Student: The target is a DUF2267 domain-containing protein from Rhodospirillaceae: MSVTGLRVFDETLQLTHSWLKDLMQRLDWDNRQDAYAALRAVLHALRDRMSVDEAAQLGAQLPMLIRGFYYEGWHPAHKPLKERHKAQFFDHVGREMRRDGNFDPEPVVEAVFELLADRVSVGEIDDIKGLLPAELKALWPA

The starting nanobody, numbered sequentially along its chain, is: QVQLVESGGGLVQVGGSLRLSCVVSGSILSDYIMGWYRQAPGKRREMVADILGSGRTHYAGSVKGRFTISRDNAKKTSYLQMNNVKPEDTGVYYCRLISIDVYWGQGTQVTVSS

Predicted structure:
Amino acid sequence: MSVTGLRVFDETLQLTHSWLKDLMQRLDWDNRQDAYAALRAVLHALRDRMSVDEAAQLGAQLPMLIRGFYYEGWHPAHKPLKERHKAQFFDHVGREMRRDGNFDPEPVVEAVFELLADRVSVGEIDDIKGLLPAELKALWPA
Amino acid sequence: QVQLVESGGGLVQVGGSLRLSCVVSGSILSDYIMGWYRQAPGKRREMVADILGSGRTHYAGSVKGRFTISRDNAKKTSYLQMNNVKPEDTGVYYCRLISIDVYWGQGTQVTVSS
Repeated sequence: MSVTGLRVFDETLQLTHSWLKDLMQRLDWDNRQDAYAALRAVLHALRDRMSVDEAAQLGAQLPMLIRGFYYEGWHPAHKPLKERHKAQFFDHVGREMRRDGNFDPEPVVEAVFELLADRVSVGEIDDIKGLLPAELKALWPA
Repeated sequence: QVQLVESGGGLVQVGGSLRLSCVVSGSILSDYIMGWYRQAPGKRREMVADILGSGRTHYAGSVKGRFTISRDNAKKTSYLQMNNVKPEDTGVYYCRLISIDVYWGQGTQVTVSS
């Protein structure tokens, strides 16, 4: 039975909850708000280091609700960011999650990359990896 | 309960053709992604092709131009047309479905002989 009265809304909610649950399982976390913050932060860091075309193509494969917060705050005219090293990517994620300097974002980034690699077509993921420098490409599952 | 059943595998001569099918049963989302993967002995499972609900396709470089993925949404079926097969195409071929969760089929063996 439809919760919202519109199938497409019900489906994006179901799919978004599925992605957050999957991410929580990969991280062994029990706080959905933290999983949301992690997913949002890594997607923003990734989005901002991709070409406009690739960012849009990834967005097309995200659940509709996830796509919404993936685009939130995006300023495409200043992208891709020139700061491409792994440490800068990690700093971006940490700032987005509002964590102090003791936070290690690497497990979070790897878990989100694993999630994306499982949920987005592999052809799209291979295209994205081709845009990234070697140290960021290495964070993706083989 | 979602299930994926592959069929159409078997023995095929080098340069020949084979068509694999994957039928999805059970309740799935309106928009879903189907794909084909393969695993050769001693190697890890690799992507062969995928197809989005929109019809957009991606192919591994090693099969581009020789293999064609397609789908029939009314039958919830994905097809992999394998043309001009080579010995390196030998392996177990798995259907993959991305819906509310990620689902895999049991695999179907393809063996390319000279």

Where do they meet?

Tutor: The site spans the target's helical residues E11, Q14, L15 and S18, the area around Q61, and the stretch from D118 to G123, which includes a short loop. The nanobody's CDR1 lies by E11 and L15, CDR2 by Q61 and S121 to G123, and CDR3 by Q14, S18, D118 and R119. All structures and binding effects here are predictions and may be mistaken.

Student: What does S99G in CDR3 do?

Tutor: It scores below the starting design, which stays the current lead. S99 only grazes the target's L15 and R119, yet with glycine the binder cannot be placed reliably. Such light contacts hardly explain that, but serine may help CDR3 hold its shape.

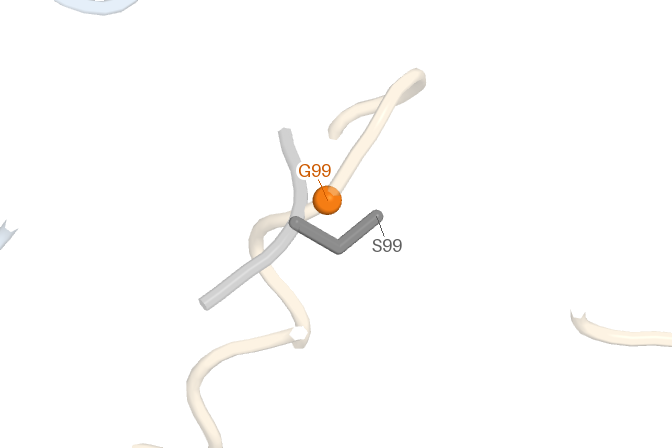
S99G, with no target residue near enough to draw; close-ups show old side chains in gray, new ones in orange and target residues in blue. Each close-up shows one of several predicted models, with close polar atoms joined by dashes; only those that persist from model to model count as bonds in the text.

Student: How about H58Y in CDR2 with I98T in CDR3?

Tutor: Predicted affinity is essentially unchanged, so neither swap is kept. H58 rests against the target's G123, while the larger tyrosine also reaches S121 and hydrogen-bonds to E124. The binder's T98 meets the target's R119 as isoleucine does. The added contacts bring no net gain.

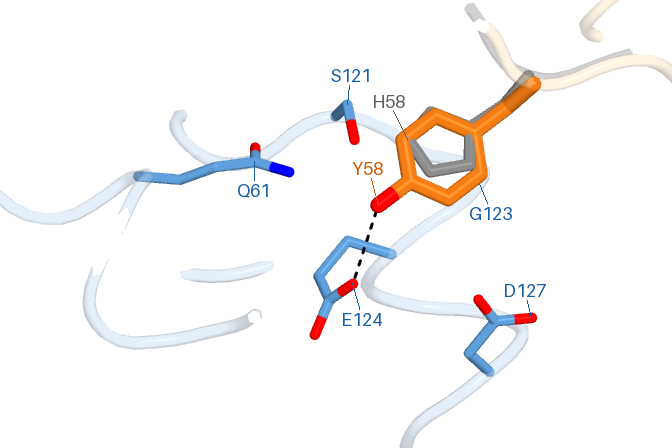
H58Y beside the target's S121, G123 and E124.

Student: And D50E in CDR2?

Tutor: This swap is expected to enhance affinity greatly, and the variant becomes the current lead. D50 touches the target's S121 and hydrogen-bonds to the backbone of V122 and G123. Glutamate keeps all that and also lies against V122, while the binder's L52 gains contact with S121 and its H58 with V122. The extra methylene probably lets the carboxylate reach the backbone amides with a snugger fit.

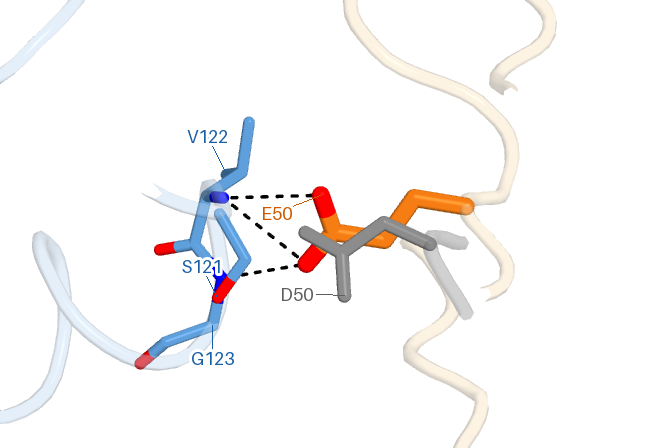
D50E with the target's S121, V122 and G123.

Student: What happens with L52E in CDR2 and R96E in CDR3?

Tutor: Predicted affinity decreases sharply, and both are dropped. In the lead, L52 leans on the target's S121, and R96 makes a salt bridge and a backbone hydrogen bond with the target's D118. The variant has no dependable binding arrangement. E96 plausibly repels D118, though putting a charge in place of L52 could also hurt.

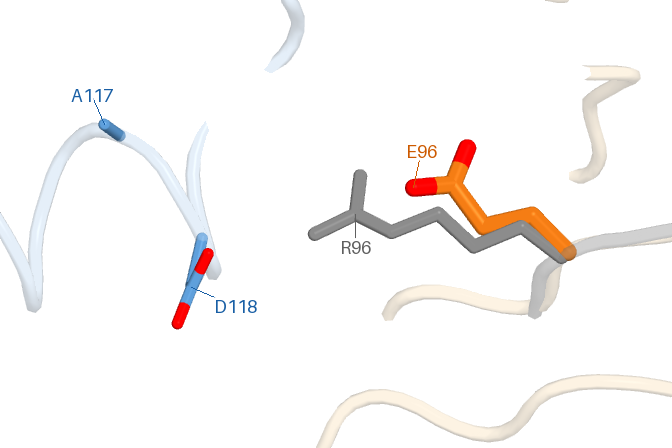
R96E near the target's A117 and D118, with the variant overlaid on the earlier design's pose.

Student: What about L29I in CDR1 with R96K?

Tutor: That variant scores above the current lead and replaces it. L29 touches the target's E11 and L15, whereas I29 has no lasting contact. K96 keeps the hydrogen bond to the target's D118 backbone but loses the salt bridge. Elsewhere, the binder's Y32 now hydrogen-bonds to E11, I100 meets L15, and V102 meets R119. These gains may outweigh the losses, although neither swap can be credited alone.

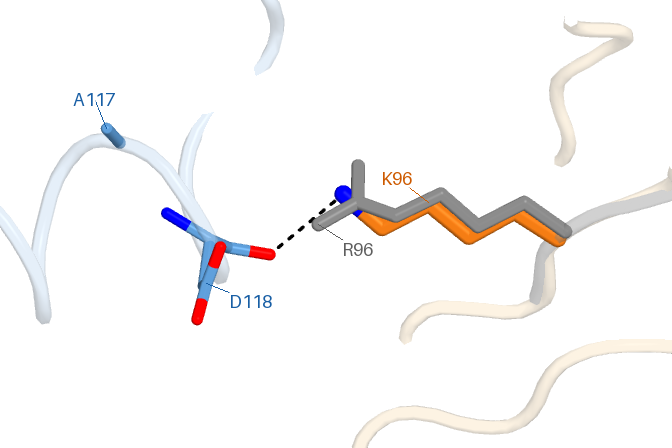
R96K beside the target's A117 and D118.

Student: How do S99D and I100T, both in CDR3, fare?

Tutor: They are expected to reduce affinity severely and are not kept. S99 just brushes the target's L15. I100 nestles against the target's Q14 and L15, and its backbone hydrogen-bonds to S18 and R119. With the swaps, the binder's position becomes uncertain. Threonine offers less hydrophobic surface and aspartate brings charge near a leucine, so either could be responsible.

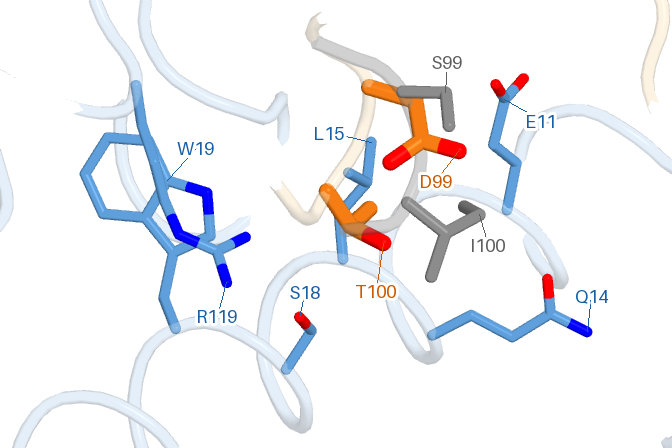
I100T and S99D near the target's Q14, L15, S18 and R119, with the variant overlaid on the earlier design's pose.

Student: And I33T in CDR1 with E50L?

Tutor: This pair scores far below the lead and is set aside. I33 and E50 both contact the target's S121, with E50 also engaging V122 and G123, but the variant finds no convincing fit. Leucine's side chain cannot accept hydrogen bonds from the target's backbone, a likely cost, and the smaller, more polar T33 may add to it.

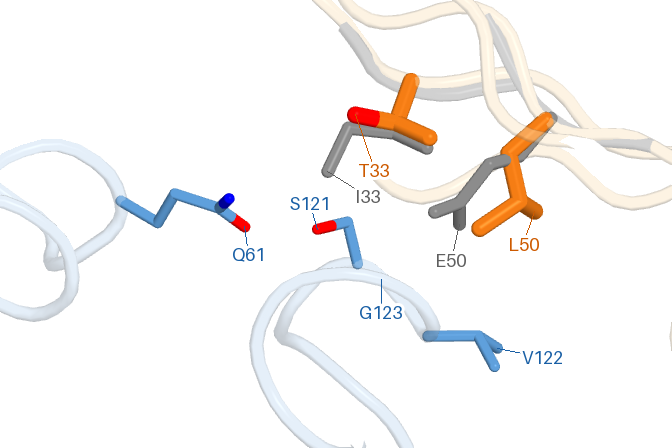
E50L and I33T by the target's S121, V122 and G123, with the variant overlaid on the earlier design's pose.

Student: What comes of I28V in CDR1 with S99F?

Tutor: There is a large decrease in predicted affinity, so the lead stands. V28 loses isoleucine's faint contact with the target's R7, and F99 only skims the target's L15, as serine does. The binder's I29 picks up contact with E11 and its H58 hydrogen-bonds to D126, but its Y32 loses the hydrogen bond to E11. That loss may matter, or phenylalanine may disturb CDR3's shape.

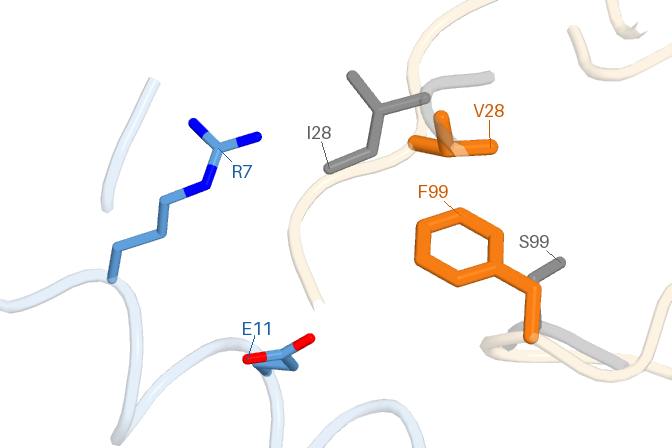
S99F and I28V, with the target's R7 and E11.

Student: What does D101E in CDR3 do?

Tutor: It scores level with the current lead, so D101 stays. Both acids form a salt bridge with the target's R119, and glutamate adds a hydrogen bond to the target's S18. Either length seems able to supply the negative charge.

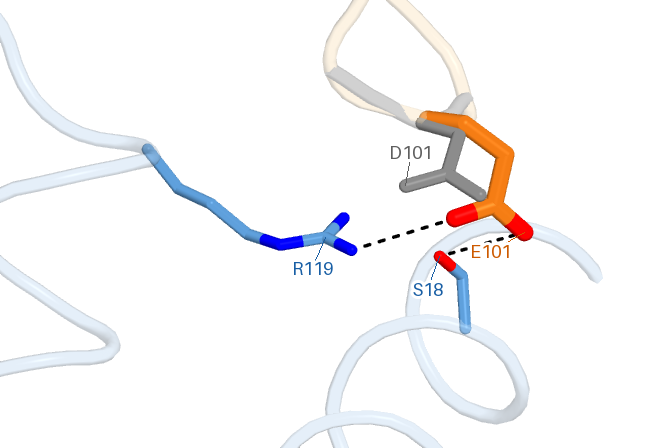
D101E with the target's S18 and R119.

Student: How about E50D with S54D, both in CDR2?

Tutor: Predicted affinity decreases steeply, and neither is carried forward. The shorter D50 retains contact with the target's S121 and the hydrogen bond to V122's backbone, but loses the close fit against V122 and the bond to G123. The binder's position 54 has no persistent contact either way. Given the earlier D50E result, the shortening is the likelier cause.

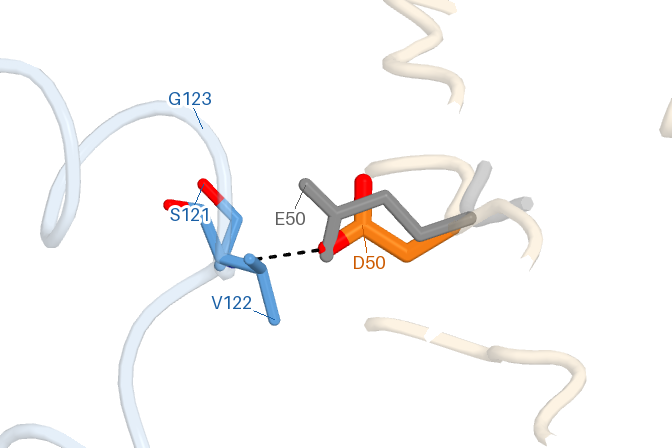
E50D beside the target's S121, V122 and G123.

Student: And I33L in CDR1 with I98V in CDR3?

Tutor: Together they are expected to enhance affinity, making this the current lead. I33 touches the target's S121, while L33 covers V120 too. V98 keeps isoleucine's contact with the target's R119 despite being smaller. Leucine's different branching may suit the target's loop, but the two contributions cannot be separated.

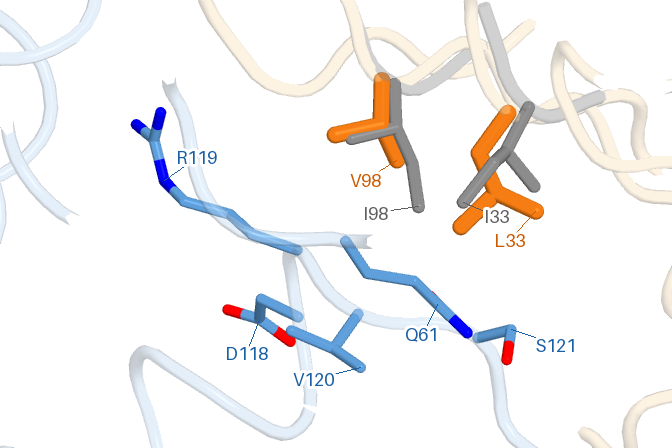
I33L and I98V with the target's R119, V120 and S121.

Student: What happens with L33M in CDR1 and L52H in CDR2?

Tutor: The variant scores far below the lead and is discarded. M33 keeps leucine's contact with the target's S121 but loses V120, and H52 still touches S121. The binder's framework residue R44 newly meets the target's A142. Flexible methionine or polar histidine may fit around S121 less well than the leucines.

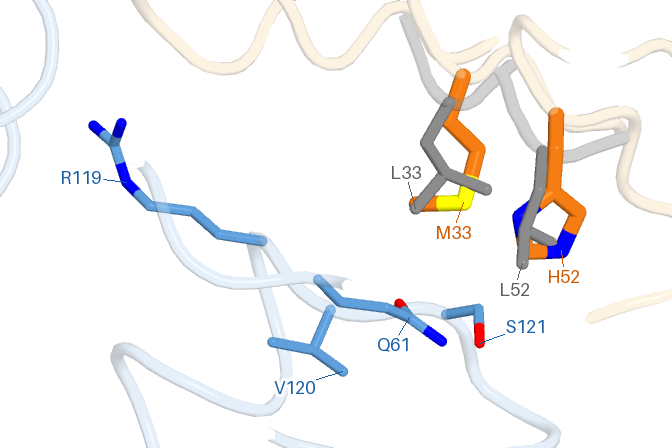
L33M and L52H near the target's V120 and S121.

Student: What about L33I with E50D?

Tutor: A large reduction in affinity is expected, so L33 and E50 remain. Here I33 reaches the target's V120 and S121, just as leucine does. D50 again loses the fit against the target's V122 and the hydrogen bond to G123, although the binder's H58 gains contact with V122. The repeated pattern points toward position 50, without clearing the other swap.

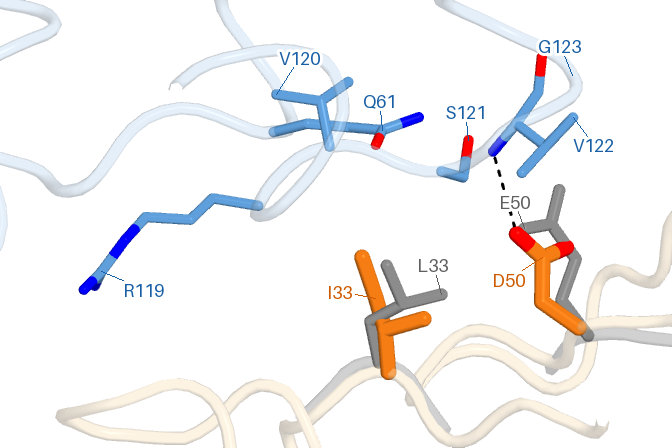
E50D and L33I along the target's V120, S121, V122 and G123.

Student: How do L52I in CDR2 and I100P in CDR3 fare?

Tutor: Predicted affinity decreases greatly, leaving the lead unchanged. L52 sits firmly against the target's S121, whereas I52 only grazes S121 and Q61. P100 keeps contact with the target's L15 and the backbone hydrogen bonds to S18 and R119, but loses Q14. Looser packing at either position could account for the drop.

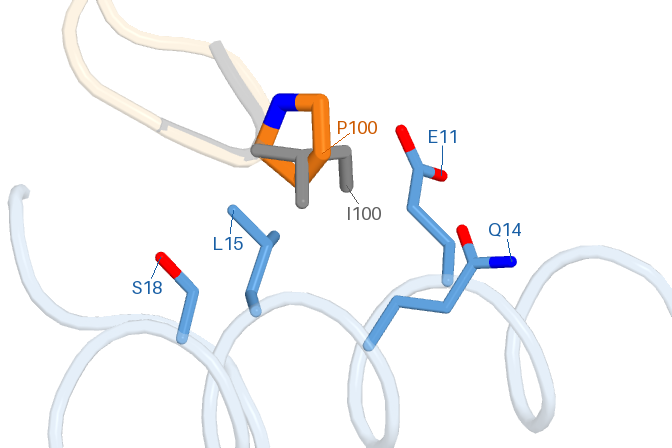
I100P beside the target's Q14, L15 and S18.

Student: And L52H with V102H in CDR3?

Tutor: This variant scores far below the current lead and is not adopted. L52 contacts the target's S121, and V102 rests on the target's D118 and R119. With both histidines, no trustworthy placement emerges. Their polar rings may suit these spots poorly, though neither swap is seen alone.

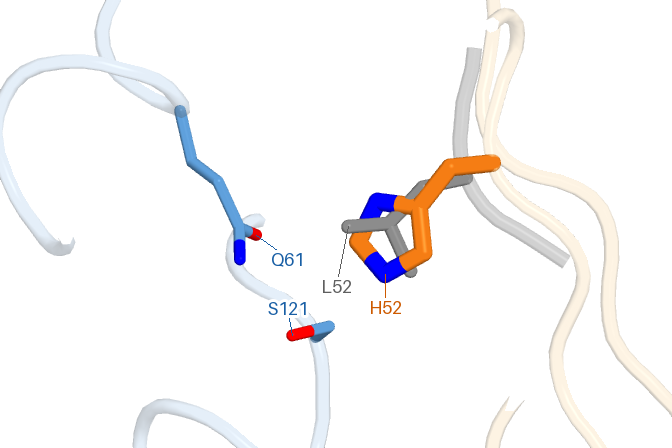
L52H near the target's Q61 and S121, with the variant overlaid on the earlier design's pose.

Student: Which design is best overall?

Tutor: The one carrying L29I, I33L, D50E, R96K and I98V. It scores far above the start, and its interface is predicted with confidence. Its sequence is: QVQLVESGGGLVQVGGSLRLSCVVSGSIISDYLMGWYRQAPGKRREMVAEILGSGRTHYAGSVKGRFTISRDNAKKTSYLQMNNVKPEDTGVYYCKLVSIDVYWGQGTQVTVSS

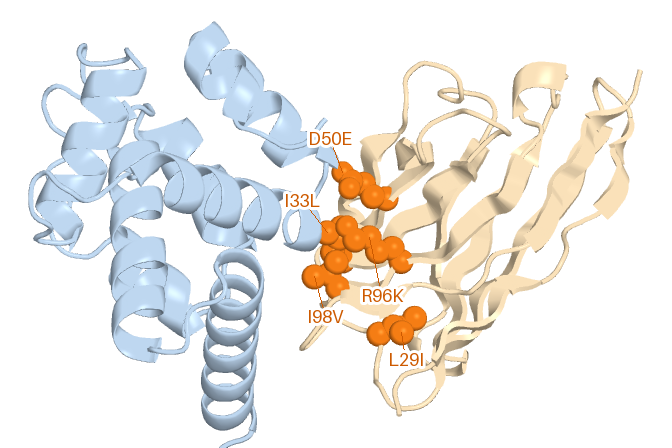
The whole final complex, with the target pale blue, the binder pale orange and side chains that differ from the start as orange spheres.

Student: So what does this target want from a binder?

Tutor: Most clearly, the predictions favor glutamate at binder position 50, long enough to lie against the target's S121 and V122 while hydrogen-bonding to the V122 and G123 backbone. Around it, the binder's L33, M47, L52 and H58 cover the target's V120 to G123.

In CDR3, they favor lysine at 96 toward the target's D118 backbone and either acid at 101 for R119. Aliphatic side chains fill in: V98 and V102 against R119, and I100 against Q14 and L15, with its backbone bonding to S18 and R119. In CDR1, Y32 offers a hydrogen bond to the target's E11.

They argue against shortening E50 or removing its carboxylate, placing an acid at 96, and replacing S99, L52 or I100 with the alternatives seen here. Most of those warnings come from paired swaps, so individual blame is uncertain. Extra hydrogen bonds to the target's E124 or S18 bring no evident predicted gain.